Target, a phasin domain-containing protein from Marinobacter (possibly a single domain of it): MSNDMFKKASRLNEILLEQLGKAAEMQMNAFQRYSEMALGQAKKASEVRDLDGLKSLSSEQSETLKALNDQFTADMKAWQDYSSEACNKISCA

Starting design, an 87-residue minibinder: SDDDDFDEDIEEVARLASRIMKRIRDIAAGKDGDDDDLRDVTRDYIERAQRLLRRARESGDPERLRKVAAAFLNYLIFLNEILEEVD

Predicted starting complex, target first:
């Protein structure tokens, strides 16, 4: 294998590892946010004692589900944009 | 072995969540909503769930954090089904 081909392969591996690390961090941040939102609602649910408390929880639950859906949609879009950028970087290397 | 222990911890948190969901379903059906034993279960659930989330994040492994998120979101989905019946 020529020196130029070895350097190219090494540089591609470095870019790939960098992109995998960024992808992992994006996924961890998203899953952390989902987990925190869901756990927060679970804590409120665990404090309910009667039907009036349950009706109040229902309103908060709807807001939380909407926020989760909006966040998930935004994260899917960000992932698609990132994947396109990562593919461009890998193919240009 | 560490993966087996992590999966077992997720299952234990899920079992505690199921006991809490049964209590919420009882409240929705108009039953007695206060139970000192379930108060202790609730505290244990929150503490274990928070530790589990911290362990998953500190592991640096997105798959572990995905499993935690899925477990907590499943709880939320079941809760939503109960709450829709109340309204």
């Amino acid at each position: 294998m020529s020196n130029d081909m070895f350097k190219k392969a090494s540089r591609l591996n470095e870019i790939l590892l960098e992109q995998l690390g960024k992808a992992a961090e994006m996924q961890m941040n998203a899953f952390q946010r989902y987990s925190e939102m869901a756990l927060g609602q679970a804590k409120k649910a665990s404090e309910v004692r009667d039907l009036d408390g349950l009706k109040s929880l229902s309103s908060e639950q709807s807001e939380t589900l909407k926020a989760l859906n909006d966040q998930f949609t935004a994260d899917m879009k960000a992932w698609q944009d990132y994947s396109s950028e990562a593919c461009n970087k890998i193919s240009c290397a | 072995s560490d993966d087996d222990d992590f999966d077992e911890d997720i299952e234990e948190v899920a079992r505690l969540a199921s006991r809490i969901m049964k209590r919420i379903r009882d409240i929705a059906a108009g039953k007695d909503g206060d139970d000192d034993d379930l108060r202790d279960v609730t505290r244990d659930y929150i503490e274990r769930a928070q530790r589990l989330l911290r362990r998953a994040r500190e592991s640096g492994d997105p798959e572990r954090l995905r499993k935690v998120a899925a477990a907590f979101l499943n709880y939320l989905i079941f809760l939503n089904e109960i709450l829709e019946e109340v309204d």

The site was mostly helical. The binder's first and second helices met the target around a loop at Val48 to Asp50, and the second ran on toward target Glu25. The third lay along target Met28, Phe31 and Leu39 and reached Leu54, Leu57 and Leu68. All structures here were computed, and every verdict on binding came from those models rather than from measurement.

## Design 1: positions 57 and 65

With tyrosine in place of binder Arg57 and phenylalanine in place of Leu65, the modelled interface deteriorated sharply. Arg57, on the second helix, had formed a salt bridge with target Glu25 and hydrogen bonds to Asn29 and the Met28 backbone. Leu65, on the third, had rested against target Met28 and Phe31. The variant could not be placed reliably, so crowding by the new rings was only a possibility.

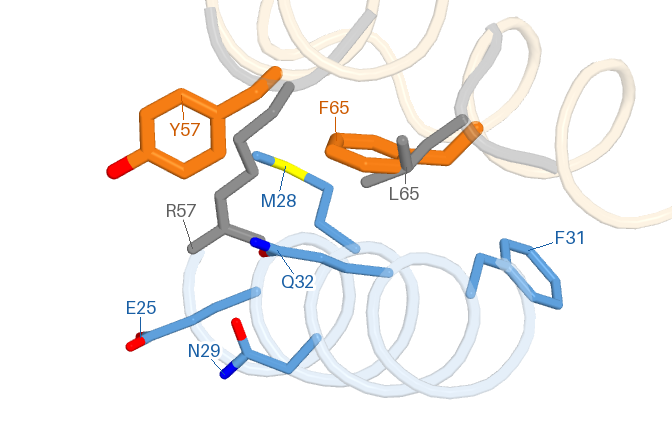
Binder substitutions Arg57Tyr and Leu65Phe near target Glu25, Met28, Asn29 and Phe31, with old side chains gray, new ones orange and target residues blue. Here and below, any dashes link polar atoms that lie close in one sampled model; the text goes by what most predictions agree on, which may be fewer bonds.

## Design 2: positions 20 and 75

Valine in place of binder Ile20 and serine in place of Tyr75 gave a poorer predicted binder. Ile20, on the first helix, had touched target Ser46, and Tyr75, on the third, had covered Ala42. The binder adopted a different pose, with both new residues against target Phe31. The smaller side chains may have supported the original arrangement less well.

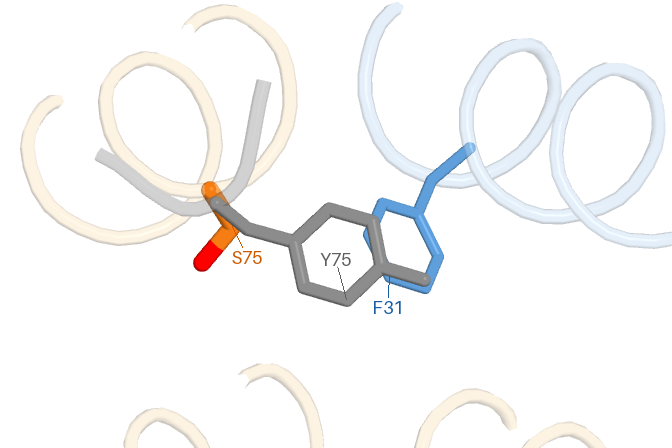
Binder Tyr75Ser and target Phe31, with the old binder laid onto the new pose.

## Design 3: positions 69 and 83

Serine in place of binder Ala69 and histidine in place of Leu83, both on the third helix, were expected to reduce affinity. Leu83 had nestled among target Leu54, Leu57, Ser58 and Gln61, whereas histidine held only Ser58, adding a hydrogen bond to its backbone. Ser69 kept target Phe31 but lost the backbone hydrogen bond to Ser35. Polar groups probably suited these largely hydrophobic surroundings poorly.

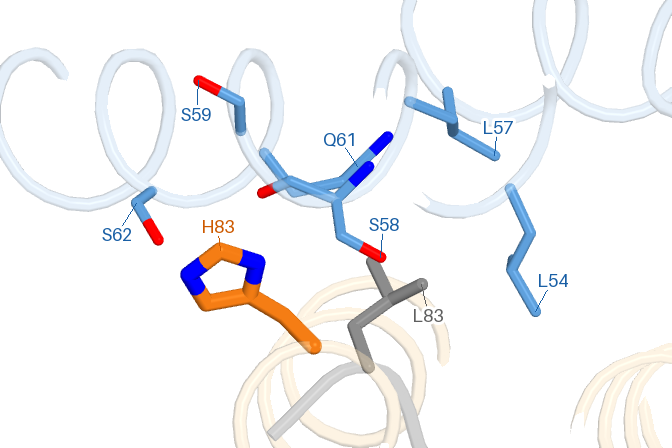
Binder Leu83His beside target Leu54, Leu57, Ser58 and Gln61.

## Design 4: positions 66 and 73

The third helix received threonine in place of Arg66 and methionine in place of Leu73, and the design was expected to be a weaker binder. Thr66 traded contact with target Phe31 for a hydrogen bond to Gln27, while Met73 still reached target Leu68. Binder Ala69 lost its backbone hydrogen bond to target Ser35. Threonine's low helix propensity may have contributed.

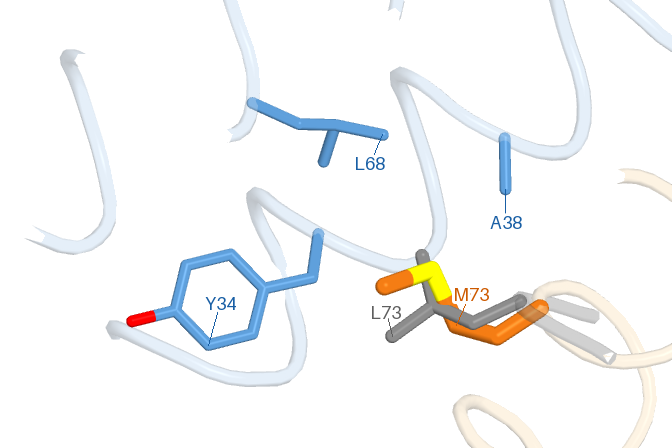
Binder Leu73Met near target Tyr34, Ala38 and Leu68.

## Design 5: positions 42 and 65

Serine in place of binder Thr42 and methionine in place of Leu65 were predicted to stabilize the complex. Ser42, on the second helix, stayed against target Ser46. Met65 retained target Met28 and Phe31 and extended to Gln32, perhaps because its flexible, unbranched chain followed the surface better. Some second-helix contacts were lost, including those with target Ser35 and Leu39. Both substitutions entered the running best, their separate contributions unknown.

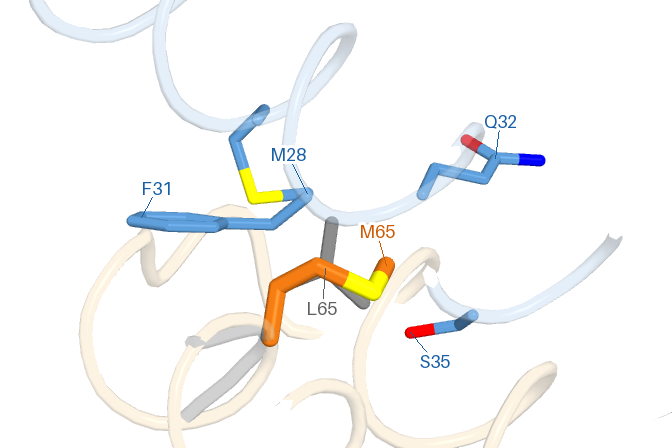
Binder Leu65Met among target Met28, Phe31, Gln32 and Ser35.

## Design 6: positions 72 and 76

Tyrosine in place of binder Phe72 and arginine in place of Leu76 made a far poorer predicted binder than the new running best. In the middle of the third helix, Phe72 had lain against target Ser35 and Leu39, and Leu76 against Ala38, Gln41, Gln61 and Leu65. No dependable model of the complex emerged. Burying a hydroxyl and a charge there would plausibly be costly.

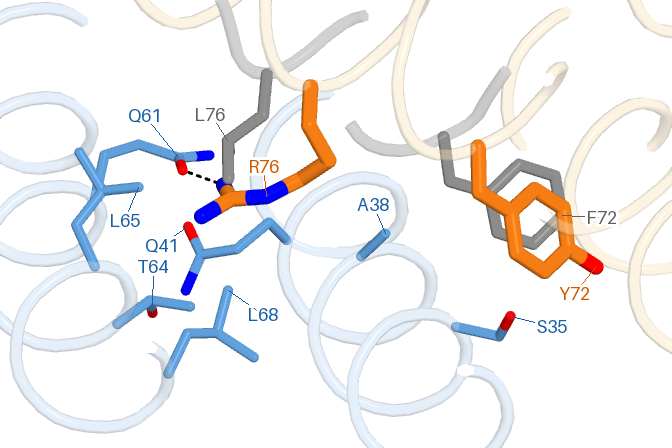
Binder Phe72Tyr and Leu76Arg near target Ser35, Ala38, Gln41, Gln61 and Leu65.

## Design 7: positions 62 and 65

With asparagine in place of binder Pro62 and valine in place of Met65, the design was expected to be a much weaker binder. Asn62, early in the third helix, kept proline's contacts with target Ala24 and Met28 and added hydrogen bonds to Gln27 and the Ala24 backbone. Val65 fell short of target Gln32. Its short, branched side chain, or the loss of proline's rigidity, may have outweighed the new bonds.

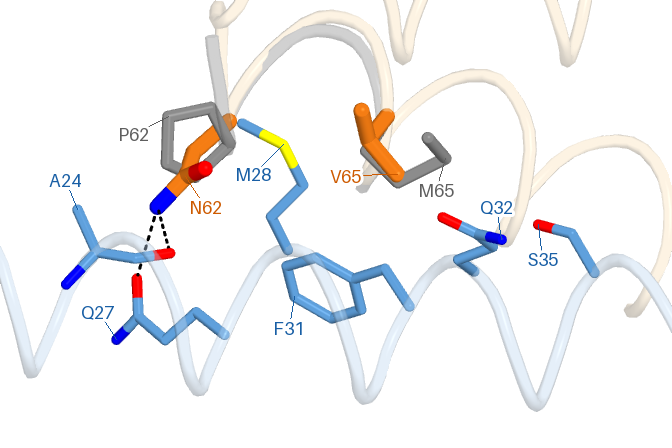
Binder Pro62Asn and Met65Val along target Ala24, Gln27, Met28, Phe31 and Gln32.

## Design 8: positions 42 and 53

Phenylalanine in place of binder Ser42 and valine in place of Leu53, both on the second helix, were predicted to destabilize the complex severely. Phe42 still met target Ser46. Leu53 had only grazed the target, whereas Val53 settled against Gln32, which binder Arg57 no longer lay against. These modest changes did not explain the drop, though a large ring may have fitted badly at position 42.

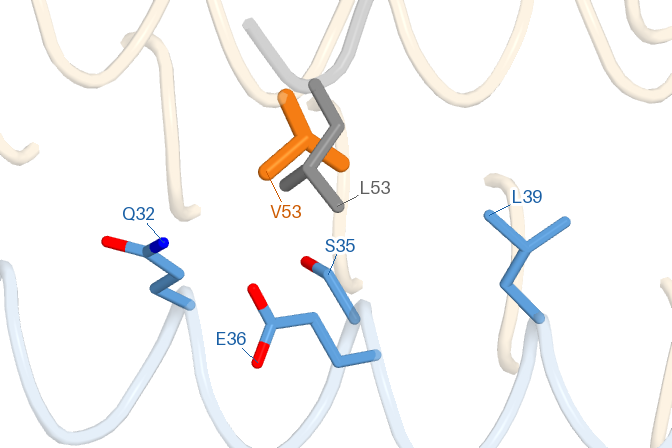
Binder Leu53Val facing target Gln32, Ser35, Glu36 and Leu39.

## Design 9: positions 57 and 83

Methionine in place of binder Arg57 and alanine in place of Leu83 were expected to reduce affinity greatly. Met57 stayed against target Gln32 but could not reproduce arginine's hydrogen bonds to it and Asn29. Ala83 touched only target Ser58, giving up Leu54, Leu57 and Gln61, and binder Leu79 also lost target Leu57. Leaving that hydrophobic patch unfilled was a plausible cause.

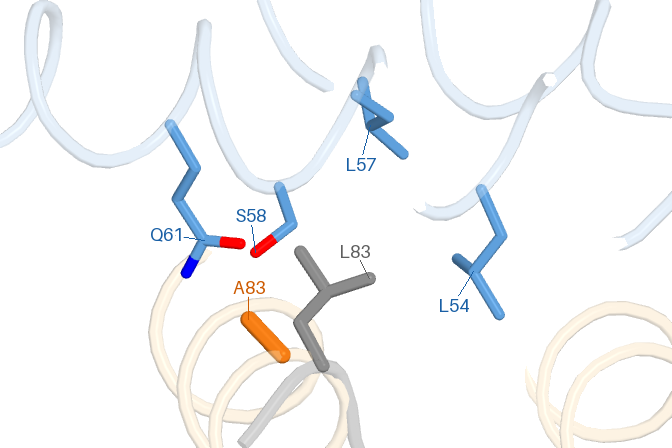
Binder Leu83Ala opposite target Leu54, Leu57, Ser58 and Gln61.

## Design 10: positions 38 and 73

When the binder took isoleucine in place of Leu38 and phenylalanine in place of Leu73, the modelled interface deteriorated. On the second helix, Leu38's faint contact with target Val48 disappeared. Phe73 left target Leu68 and merely brushed Ala38, suggesting that the rigid ring fitted less well than leucine. New contacts with target Ala45 and Ser46 evidently did not compensate.

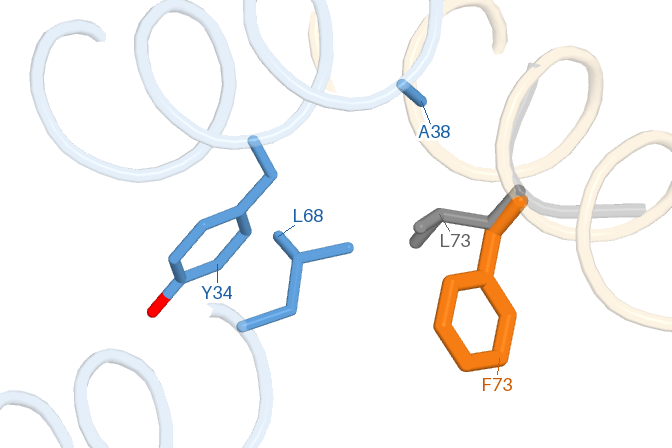
Binder Leu73Phe near target Tyr34, Ala38 and Leu68.

## Design 11: positions 45 and 87

Leucine in place of binder Tyr45 and lysine in place of Asp87 left predicted affinity about the same. Tyr45, on the second helix, had only skimmed target Ala42, and leucine made no lasting contact. At the binder's C terminus, aspartate and lysine both lightly touched target Ser58, with lysine also brushing Ser62. Both positions seemed peripheral, and neither substitution was kept.

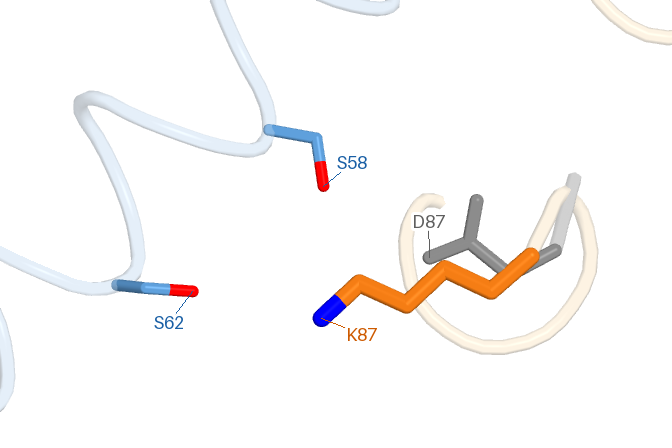
Binder Asp87Lys beside target Ser58 and Ser62.

## Design 12: positions 57 and 83

Phenylalanine in place of binder Arg57 and proline in place of Leu83 produced a much poorer predicted binder, with no trustworthy placement on the target. Phenylalanine could not supply arginine's hydrogen bonds to target Asn29 and Gln32. Proline, lacking a backbone NH, may have distorted the third helix where leucine had met target Leu54 and Leu57.

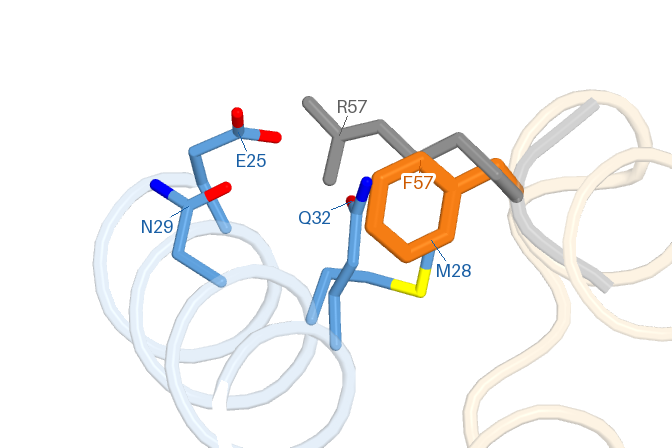
Binder Arg57Phe near target Glu25, Met28, Asn29 and Gln32, with the variant laid onto the earlier design's pose.

## Design 13: positions 53 and 72

With lysine in place of binder Leu53 and tryptophan in place of Phe72, the modelled interface deteriorated drastically, and the binding arrangement was left uncertain. Both original residues had faced target Ser35 and Leu39, Leu53 only loosely. Tryptophan may have been too bulky there, as design 6 had also hinted for tyrosine, but the lysine's charge could not be ruled out.

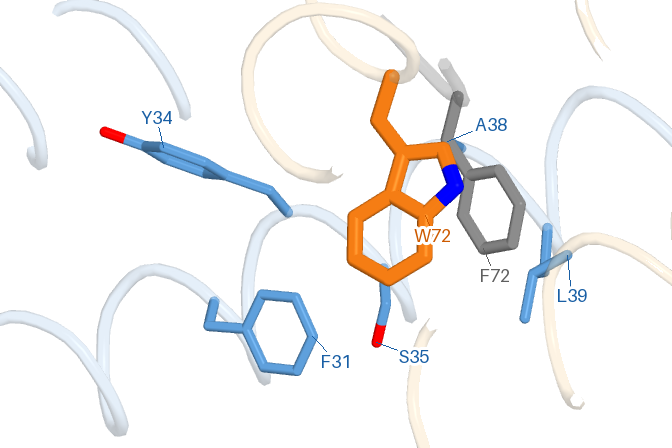
Binder Phe72Trp near target Phe31, Tyr34, Ser35, Ala38 and Leu39.

## Design 14: positions 57 and 80

Methionine in place of binder Arg57 and glutamine in place of Asn80 left the modelled interface about as good as before. Met57 again touched target Gln32 without arginine's hydrogen bonds, and Gln80, on the third helix, kept target Leu65 but lost Gln61. Those bonds therefore seemed dispensable, pointing to alanine at position 83 as the main problem in design 9. The running best was unchanged.

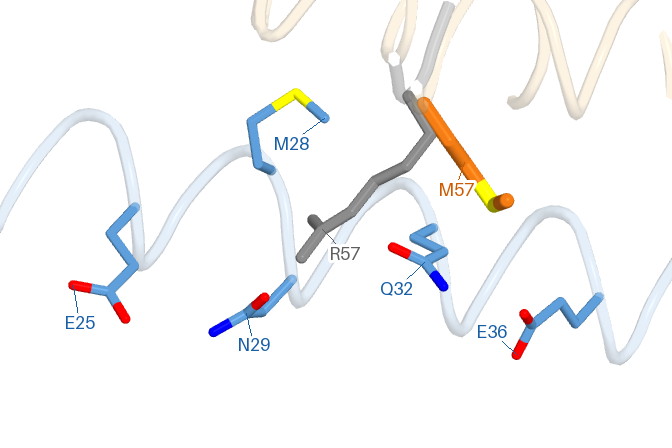
Binder Arg57Met near target Glu25, Met28, Asn29 and Gln32.

## Design 15: positions 69 and 72

Leucine in place of both binder Ala69 and Phe72 was expected to enhance affinity. Leu69 kept target Phe31 and reached Tyr34, though without alanine's backbone hydrogen bond to Ser35. Leu72 preserved the contacts with target Ser35 and Leu39, while binder Leu73 lost target Leu68. Growing one side chain and shrinking its neighbor a turn away may have matched the surface better. Neither substitution was tested alone, and both joined the running best.

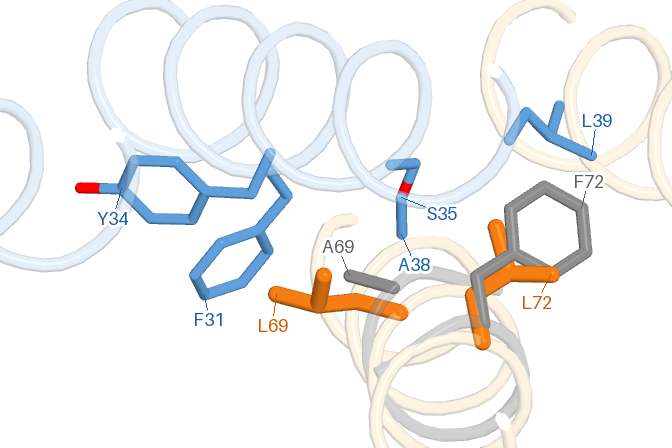
Binder Ala69Leu and Phe72Leu along target Phe31, Tyr34, Ser35 and Leu39.

## Design 16: positions 35 and 53

Alanine in place of binder Asp35 and valine in place of Leu53 made little difference to predicted binding, and neither was kept. Ala35, on the second helix, still touched target Arg49, which gained a salt bridge with binder Asp36. Val53 kept target Ser35 and added Phe31. Valine's tolerance here cast suspicion on Phe42 in design 8, although the background differed.

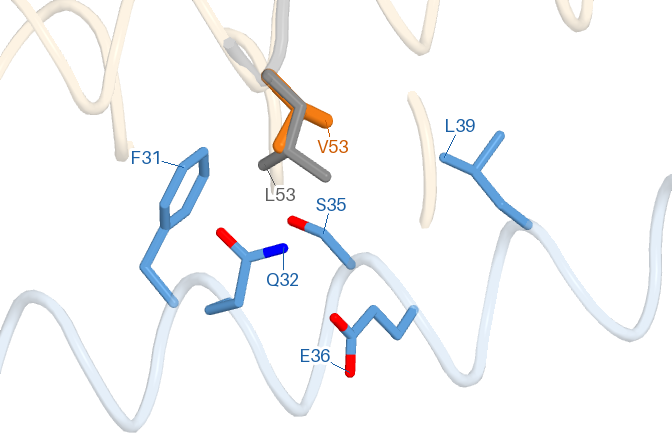
Binder Leu53Val facing target Phe31, Gln32, Ser35 and Leu39.

## The resulting binder

Design 15 was best overall, combining Ser42, Met65, Leu69 and Leu72. It was a far better predicted binder than the starting design, with a confidently modelled interface.

Final sequence: SDDDDFDEDIEEVARLASRIMKRIRDIAAGKDGDDDDLRDVSRDYIERAQRLLRRARESGDPERMRKVLAALLNYLIFLNEILEEVD

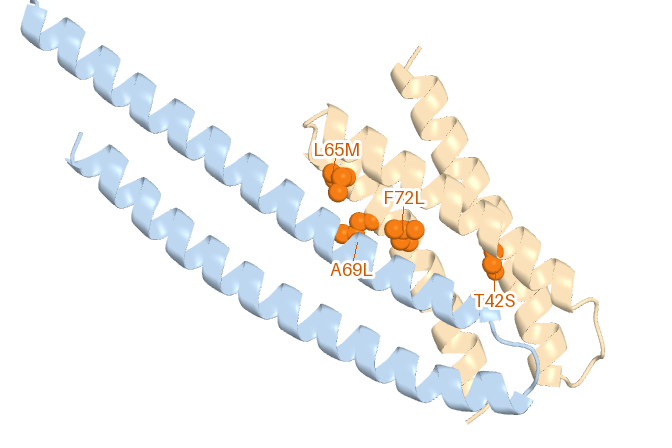
The whole final complex, with the target pale blue, the binder pale orange and side chains that differ from the start as orange spheres.

The predictions favored a hydrophobic stripe along the binder's third helix: methionine at 65 against target Met28, Phe31 and Gln32, leucine at 69 against Phe31 and Tyr34, and leucine at 72 against Ser35 and Leu39. Leucines at 76, 79 and 83 continued it toward target Leu54 and Leu57. The case for keeping Leu83 was the clearest, since every design replacing it fared worse.

Elsewhere, the favored model kept binder Ile27 against the target loop, a small residue at 42 against target Ser46, and Pro62 against target Met28. Binder Arg57 bonded to target Glu25, Asn29 and Gln32, although methionine was tolerated, and positions 35, 45, 53, 80 and 87 also allowed some change.

Because substitutions came in pairs, the cautions remained inferences. The predictions disfavored aromatic rings at binder positions 42, 57, 65 and 73, anything larger than phenylalanine at 72, and polar or charged groups at 69, 76 and 83. Overall, they favored well-fitted aliphatic side chains over extra hydrogen bonds.